Nanobody mutations against a Paenibacillaceae cupin domain-containing protein

The site on this cupin domain-containing protein from Paenibacillaceae posed a mixed chemical problem. Its strands and loops presented aromatic and aliphatic side chains beside acidic and polar groups, so a nanobody had to cover greasy surface without stranding charges or hydrogen-bonding partners. All structures and binding outcomes here were computed predictions, and none was measured.

Target sequence: MYLLFPFDPQILMEIFTIELGPGGSYCSSPHNEGVQEYITVVAGSFAIKLKGEEYALEEGQAIRFAGNISYCYMNPSDQAATIQVIMHYPDA

Starting nanobody: QVQLQESGGGLVQAGGSLRLSCAASAANSIIIRMGWYRQAPGKERAAAAAASMNGRTYAADSVKGRFTISRDNAKNTVYLQMNSLKPEDTAVYYCAAQDLFDRSKLYWGQGTQVTVSS

Structure prediction before any mutation:
Amino acid sequence: MYLLFPFDPQILMEIFTIELGPGGSYCSSPHNEGVQEYITVVAGSFAIKLKGEEYALEEGQAIRFAGNISYCYMNPSDQAATIQVIMHYPDA
Amino acid sequence: QVQLQESGGGLVQAGGSLRLSCAASAANSIIIRMGWYRQAPGKERAAAAAASMNGRTYAADSVKGRFTISRDNAKNTVYLQMNSLKPEDTAVYYCAAQDLFDRSKLYWGQGTQVTVSS
């Protein structure tokens, strides 16, 4: 079994700029304990489902949550959305 | 499910160049890293180069300075420019991808043969 070099013990956080297509829905398996996620809406409509609750965010709004639960990113609109995601990893 | 399609392999003389491409088609996935492993005859598959959607790149010591990886995030496509090719670069090159939403596994392409003749 080979793993791509995605893990670097010197990296404590990663930042992604993500475009979500119209009507897109993306559900995650829980990450490791201690992982925190920060999402800021850069453009368009975004919603996140956490623990059975849906949170809609407007441009410029942000949410932080612990990533060791199941969650779903959603773009319920007919327009592309752009979000910035910060994954903050626990100390190595 | 993520599916990967490689292209650009082939036969080239030592000192020559090739450009590999790998496009990901993904439903319900966001591909945060893509790259190449290679497997030479009789050897284990080994990492060659990778690019993150956030711009970071990695290259194995054996190919640094000769291979350049780049990524077009909008197309979920990664490119490997291989310059100054050597016979020891002969291998099957496999595209690999990592999904943001399940970081524990890699998706693999079918592989493309690169053969470098003396």

Numbering ran sequentially along each chain, without an antibody scheme. Initially, CDR1 and CDR2 covered target F16, CDR3 reached target Y26 and Y73, and the framework helped cover the target's N-terminal loop. Binder R33 and R103 both formed salt bridges with target E14. All mutations were in the nanobody, and each mutant was made from and compared with the working design, the best so far.

Mutant 1. N28T was superior by the score. In CDR1, asparagine had grazed target S25 and Y26, and threonine grazed only Y26. Elsewhere, binder S52, Y58 and L100 gained packing against target F5, P6 and M87, respectively, while binder L106 lost target L3. Any benefit therefore seemed indirect. This became the working design.

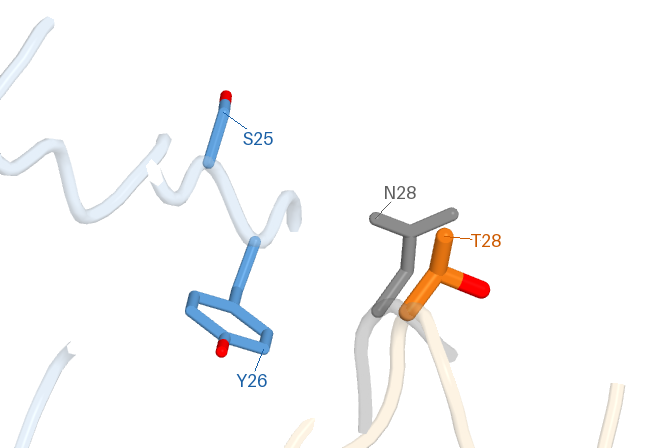
N28T beside target S25 and Y26, with the old side chain gray, the new one orange and target residues blue. Here and below, any dashes link polar atoms that lie close in one sampled model; some don't hold up in repeat predictions, and the text doesn't count them.

Mutant 2. S29F scored as inferior. The CDR1 ring only brushed target Y26, as serine had, so it apparently added hydrophobic surface without burying it. Binder A47, A50 and Y58 picked up target F7, while some packing against target L4 and F5 was lost.

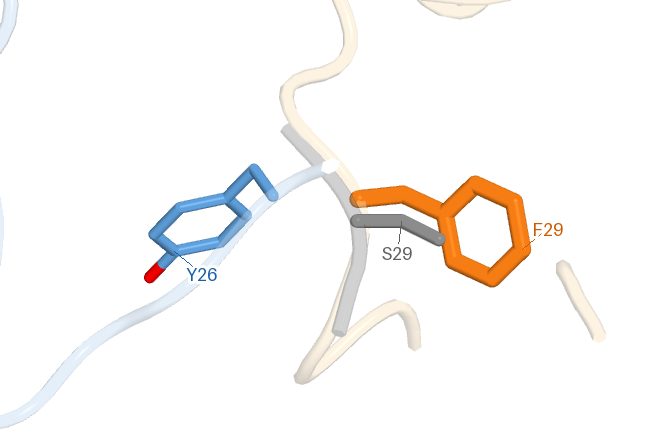
S29F beside target Y26.

Mutant 3. S29R, Y58V and L100G together were far inferior by the score. No reliable binding geometry emerged. Binder S29 had been peripheral, but Y58 in CDR2 had covered target F5 and P6, and L100 in CDR3 had covered target Y73 and M87. Shrinking both plausibly stripped away nonpolar packing, though neither effect was isolated.

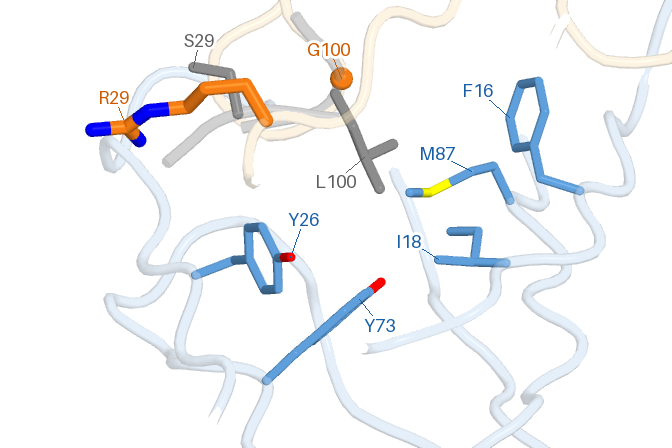
L100G and S29R overlaid on the working design's pose, with target F16, Y26, Y73 and M87.

Mutant 4. With S29Y, A50P and F101L, the score indicated a far inferior design. Its placement on the target was uncertain. Binder A50 in CDR2 had touched target L4 and F5, while F101 in CDR3 had nestled among target Y26, C27, S28, Y71 and Y73. Proline, which lacks a backbone NH, might have disturbed the strand leading into CDR2, but the three effects could not be separated.

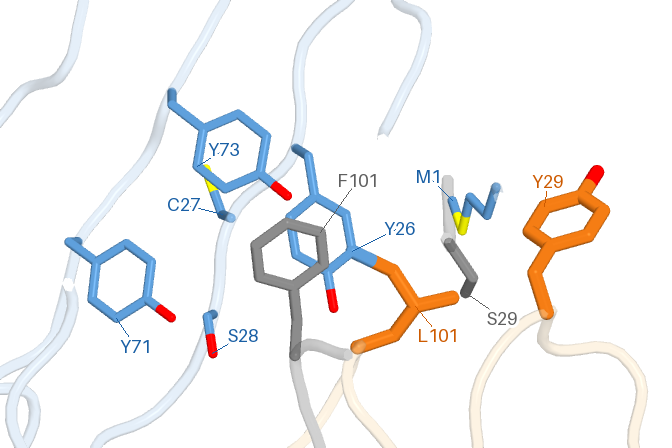
F101L and S29Y with target Y26, C27, Y71 and Y73.

Mutant 5. A50S, Y58F and R103N also proved far inferior by the score. The complex could not be modelled dependably. Binder R103 in CDR3 had paired with target E14 and hydrogen-bonded to target Y89, and short, neutral asparagine could not supply that salt bridge. The other mutations added a hydroxyl and removed another beside the target's hydrophobic N-terminal loop.

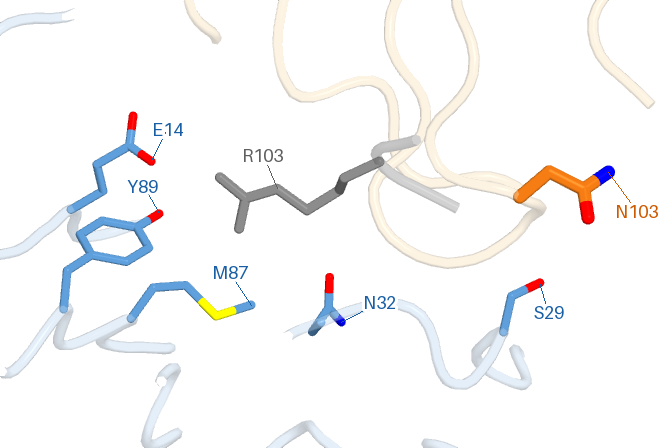
R103N overlaid on the working design's pose, with target E14, N32, M87 and Y89.

Mutant 6. The score placed R33W, R56N and Y58L as far inferior. No convincing complex was found. Binder R33 in CDR1 had paired with target E14, R56 in CDR2 had lain against target I11, and both, like Y58, had touched target F5. Tryptophan offered E14 no countercharge, a possible cost alongside the two shortened side chains.

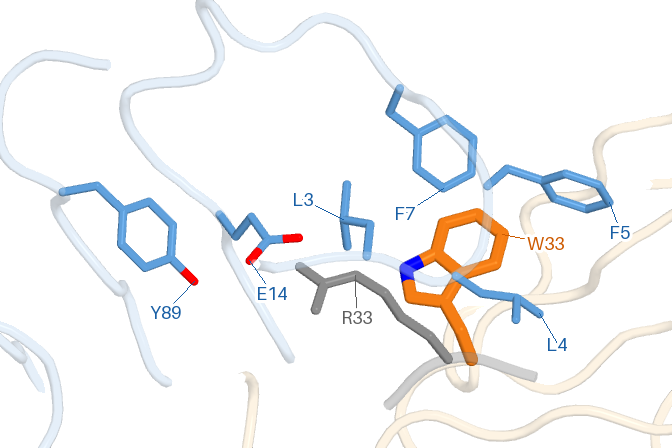
R33W with target L4, F5, F7 and E14.

Mutant 7. R56L alone was inferior by the score. Arginine had rested against target F5 and I11, whereas leucine held no lasting contact, and binder L100 also lost target M87. Reach seemed to matter more here than hydrophobicity alone.

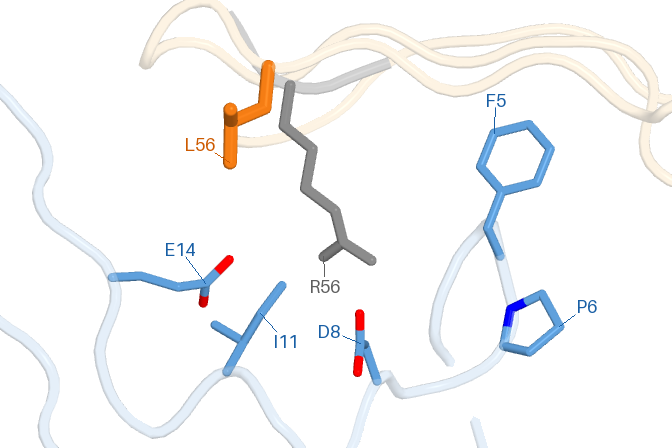
R56L with target F5, D8, I11 and E14.

Mutant 8. R33F, N54H and R103S came out far inferior on scoring. The binding mode was unresolved. Both arginine partners of target E14 were gone, and binder N54 in CDR2, which had rested on target F16, became bulkier. Leaving the carboxylate unpaired was a plausible, unisolated cause.

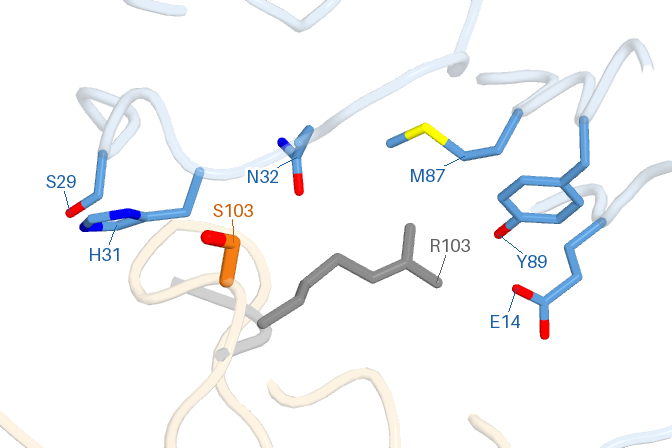
R103S overlaid on the working design's pose, with target E14, H31, N32 and Y89.

Mutant 9. By the score, S52T, A96P and F101D made a far inferior nanobody. It had no well-defined placement. Binder S52 in CDR2 had touched target F5, and A96 at the base of CDR3 had skimmed target L4. Aspartate at 101 would have put a charge among target Y26, Y71 and Y73, where shedding its water was probably costly, although the proline could also have contributed.

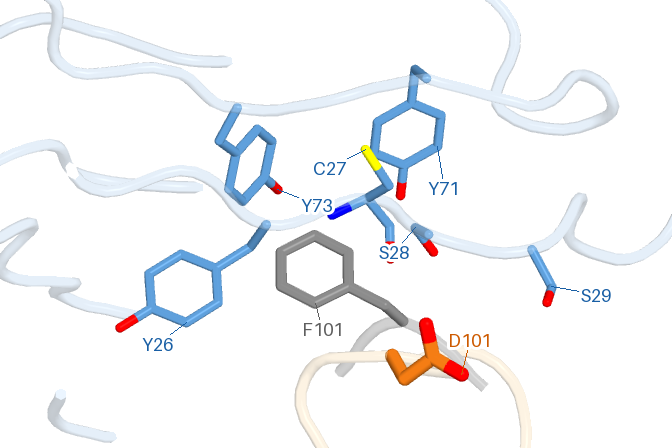
F101D with target Y26, C27, Y71 and Y73.

Mutant 10. S29L, R56Q and D102F were far inferior by the score. No trustworthy interface remained to inspect. Binder S29 had only skimmed target Y26, and D102 in CDR3 had skimmed target S29 and H31. Both became hydrophobic at the margins, while glutamine shortened the side chain that had reached target F5 and I11.

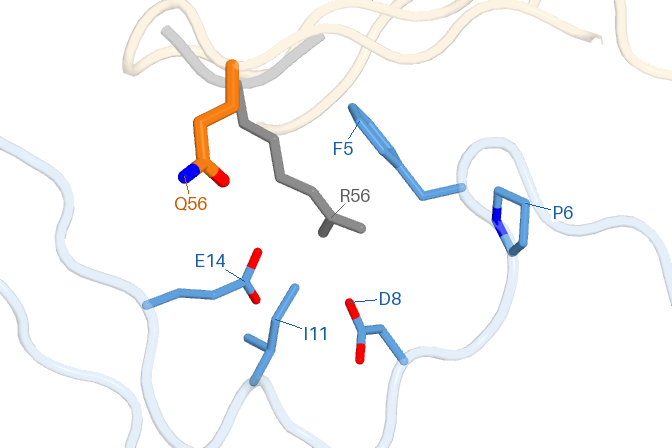
R56Q overlaid on the working design's pose, with target F5, D8 and I11.

Mutant 11. A50L by itself scored as far inferior. Alanine had fitted against target L4 and F5, but with leucine the nanobody could not be placed reliably. Since leucine suited those neighbors chemically, lack of room was a likely explanation.

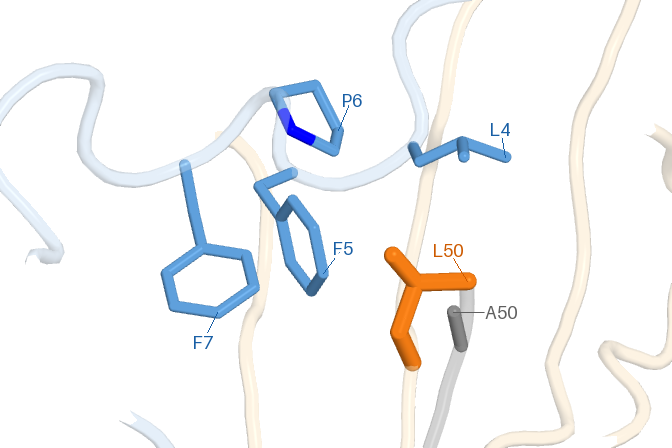
A50L with target L4, F5, P6 and F7.

Mutant 12. T28N, M53L and S104G were superior by the score. Restored asparagine again grazed target S25 and Y26. In CDR2, leucine kept methionine's packing on target F16 with a less flexible side chain. In CDR3, glycine brushed target E33 as well as H31, which serine had skimmed. Binder Y37 gained target F5, while binder S52 and R56 lost it and A50 lost target L4. These contacts did not single out a cause. All three mutations entered the working design.

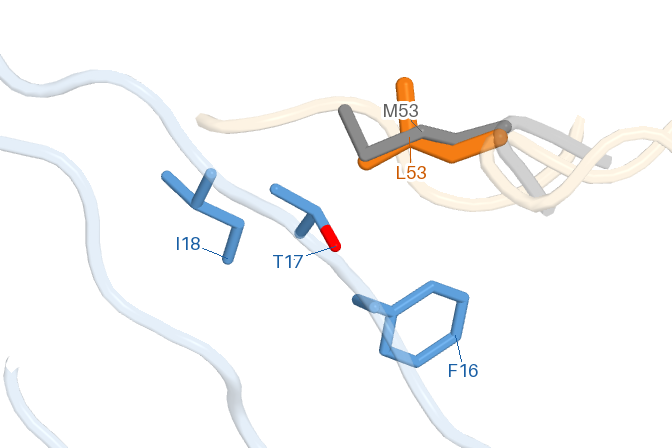
M53L with target F16, T17 and I18.

Mutant 13. Scoring made N28Y, Y58N and G104F far inferior. The modelled arrangement was unreliable. Binder Y58, by then against target F7 and D8, lost its ring, while large rings replaced the lightly contacting N28 and G104. Lost packing and new crowding were both possible.

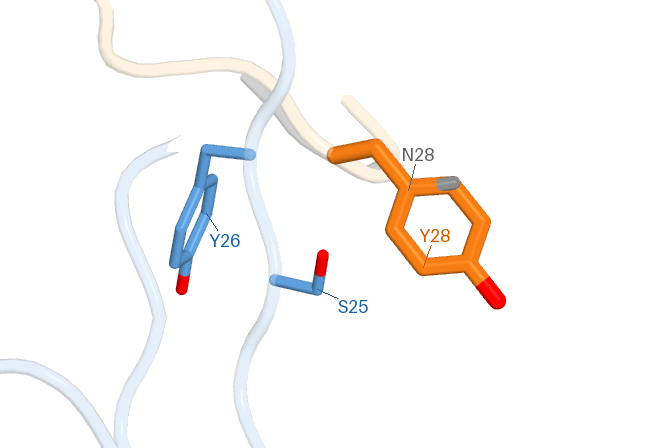
N28Y overlaid on the working design's pose, with target S25 and Y26.

Mutant 14. Q98E, F101L and K105R, all in CDR3, gave a superior design by the score. Glutamine had packed against target L4, whereas glutamate only grazed Y2 and L4. Leucine lost phenylalanine's contact with target S28 but kept Y26, C27, Y71, Y73 and the backbone hydrogen bond to target S29. Arginine brushed target H31, where lysine had made no stable contact. Binder I30 gained target Y73, and binder R103 gave up target M87 while gaining hydrogen bonds to Y89 and the E33 backbone. No mutation could be credited alone, but F101L, also present in mutant 4, was evidently tolerable here. This became the working design.

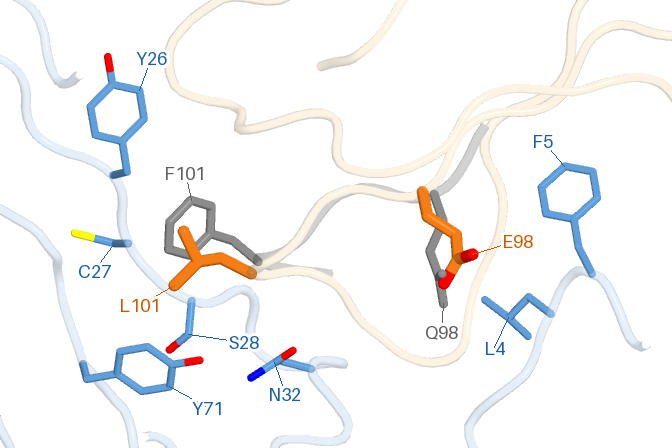
F101L and Q98E with target L4, Y26, C27 and Y71.

Mutant 15. L53H, L100F and L101R were far inferior according to the score. No credible geometry resulted. These leucines had together covered target F16, Y26, C27, Y71, Y73 and M87. Arginine, like aspartate earlier, brought charge into the aromatic cluster, while histidine added polarity and phenylalanine added bulk. Any of these could have hurt.

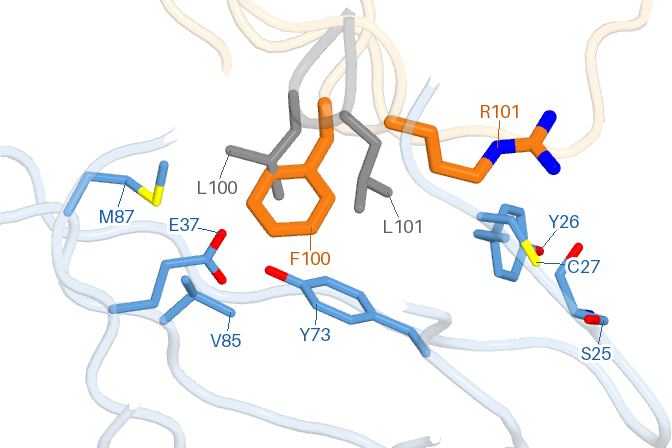
L101R and L100F overlaid on the working design's pose, with target Y26, Y73 and M87.

Mutant 16. R56S, Y58F and D102Q yielded a far inferior score. Binder R56 had by then formed a salt bridge with target D8, and serine held no persistent contact. The ring at 58 shifted from target F7 to P6, and binder A47 also lost F7. Glutamine at 102 kept a hydrogen bond to target S29 and added one to the C27 backbone, but the backbone bond to N32 disappeared. Binder R103 gained target H31 but lost its backbone bonds to N32 and E33. Losses at both loops probably outweighed the gains.

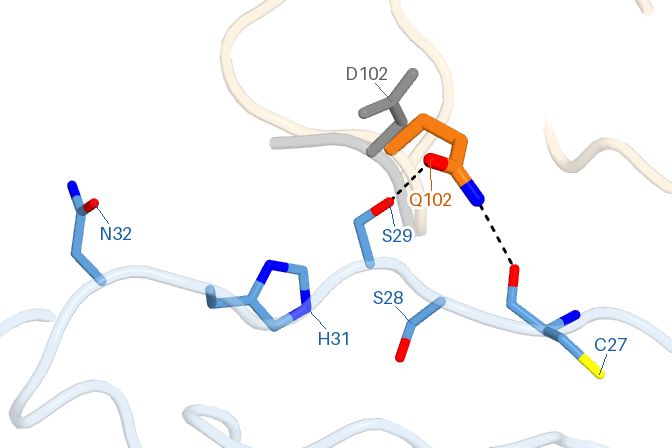
D102Q with target C27, S29, H31 and N32.

Mutant 17. A50M, A59F and D102L were far inferior by the score. The complex was again poorly defined. Both CDR2 alanines had just touched target F7, and enlarging them risked crowding, as suspected for A50L. Leucine also lacked the polar side chain that aspartate had presented to target S29.

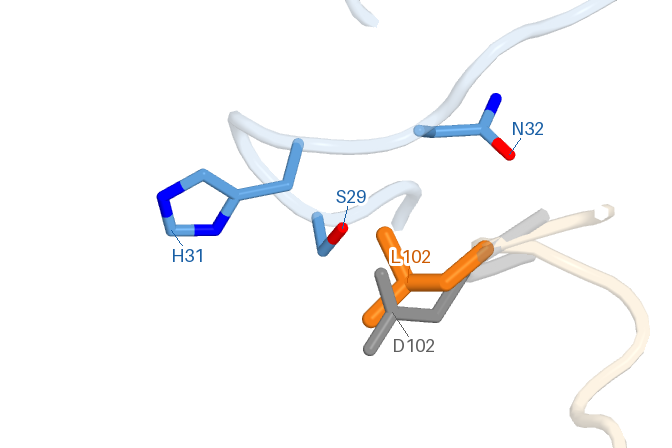
D102L overlaid on the working design's pose, with target S29, H31 and N32.

Mutant 14 was the best overall, far superior to the start by the score and with a confidently predicted interface. It carried M53L, Q98E, F101L, S104G and K105R, with position 28 back to asparagine.

Final nanobody: QVQLQESGGGLVQAGGSLRLSCAASAANSIIIRMGWYRQAPGKERAAAAAASLNGRTYAADSVKGRFTISRDNAKNTVYLQMNSLKPEDTAVYYCAAEDLLDRGRLYWGQGTQVTVSS

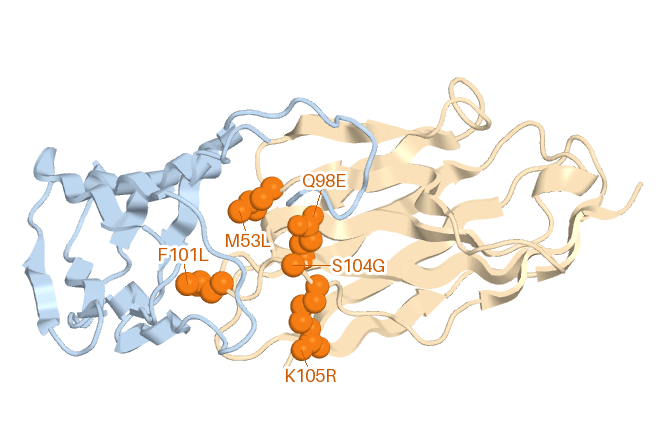
The final complex, with the target pale blue, the nanobody pale orange and side chains differing from the start as orange spheres.

The predictions favored a hydrophobic center. Binder I32, L53 and L100 covered target F16, while I30, L100 and L101 shared the surface formed by target I18, Y26, Y71, Y73 and M87. Either leucine or phenylalanine served at 101. Around this center, the predictions favored arginines at binder 33 and 56 for target E14 and D8, and tyrosine at 58 for target F7. Binder N54 hydrogen-bonded to the target I15 backbone, and D102 and R103 bonded to target S29, N32, E33 and Y89.

Single mutations argued against leucine at binder 50 or 56 and phenylalanine at 29. Combined mutations suggested, less firmly, that better predicted binding also meant avoiding charge at 101, prolines at 50 and 96, loss of the ring at 58, and replacement of R33, D102 or R103.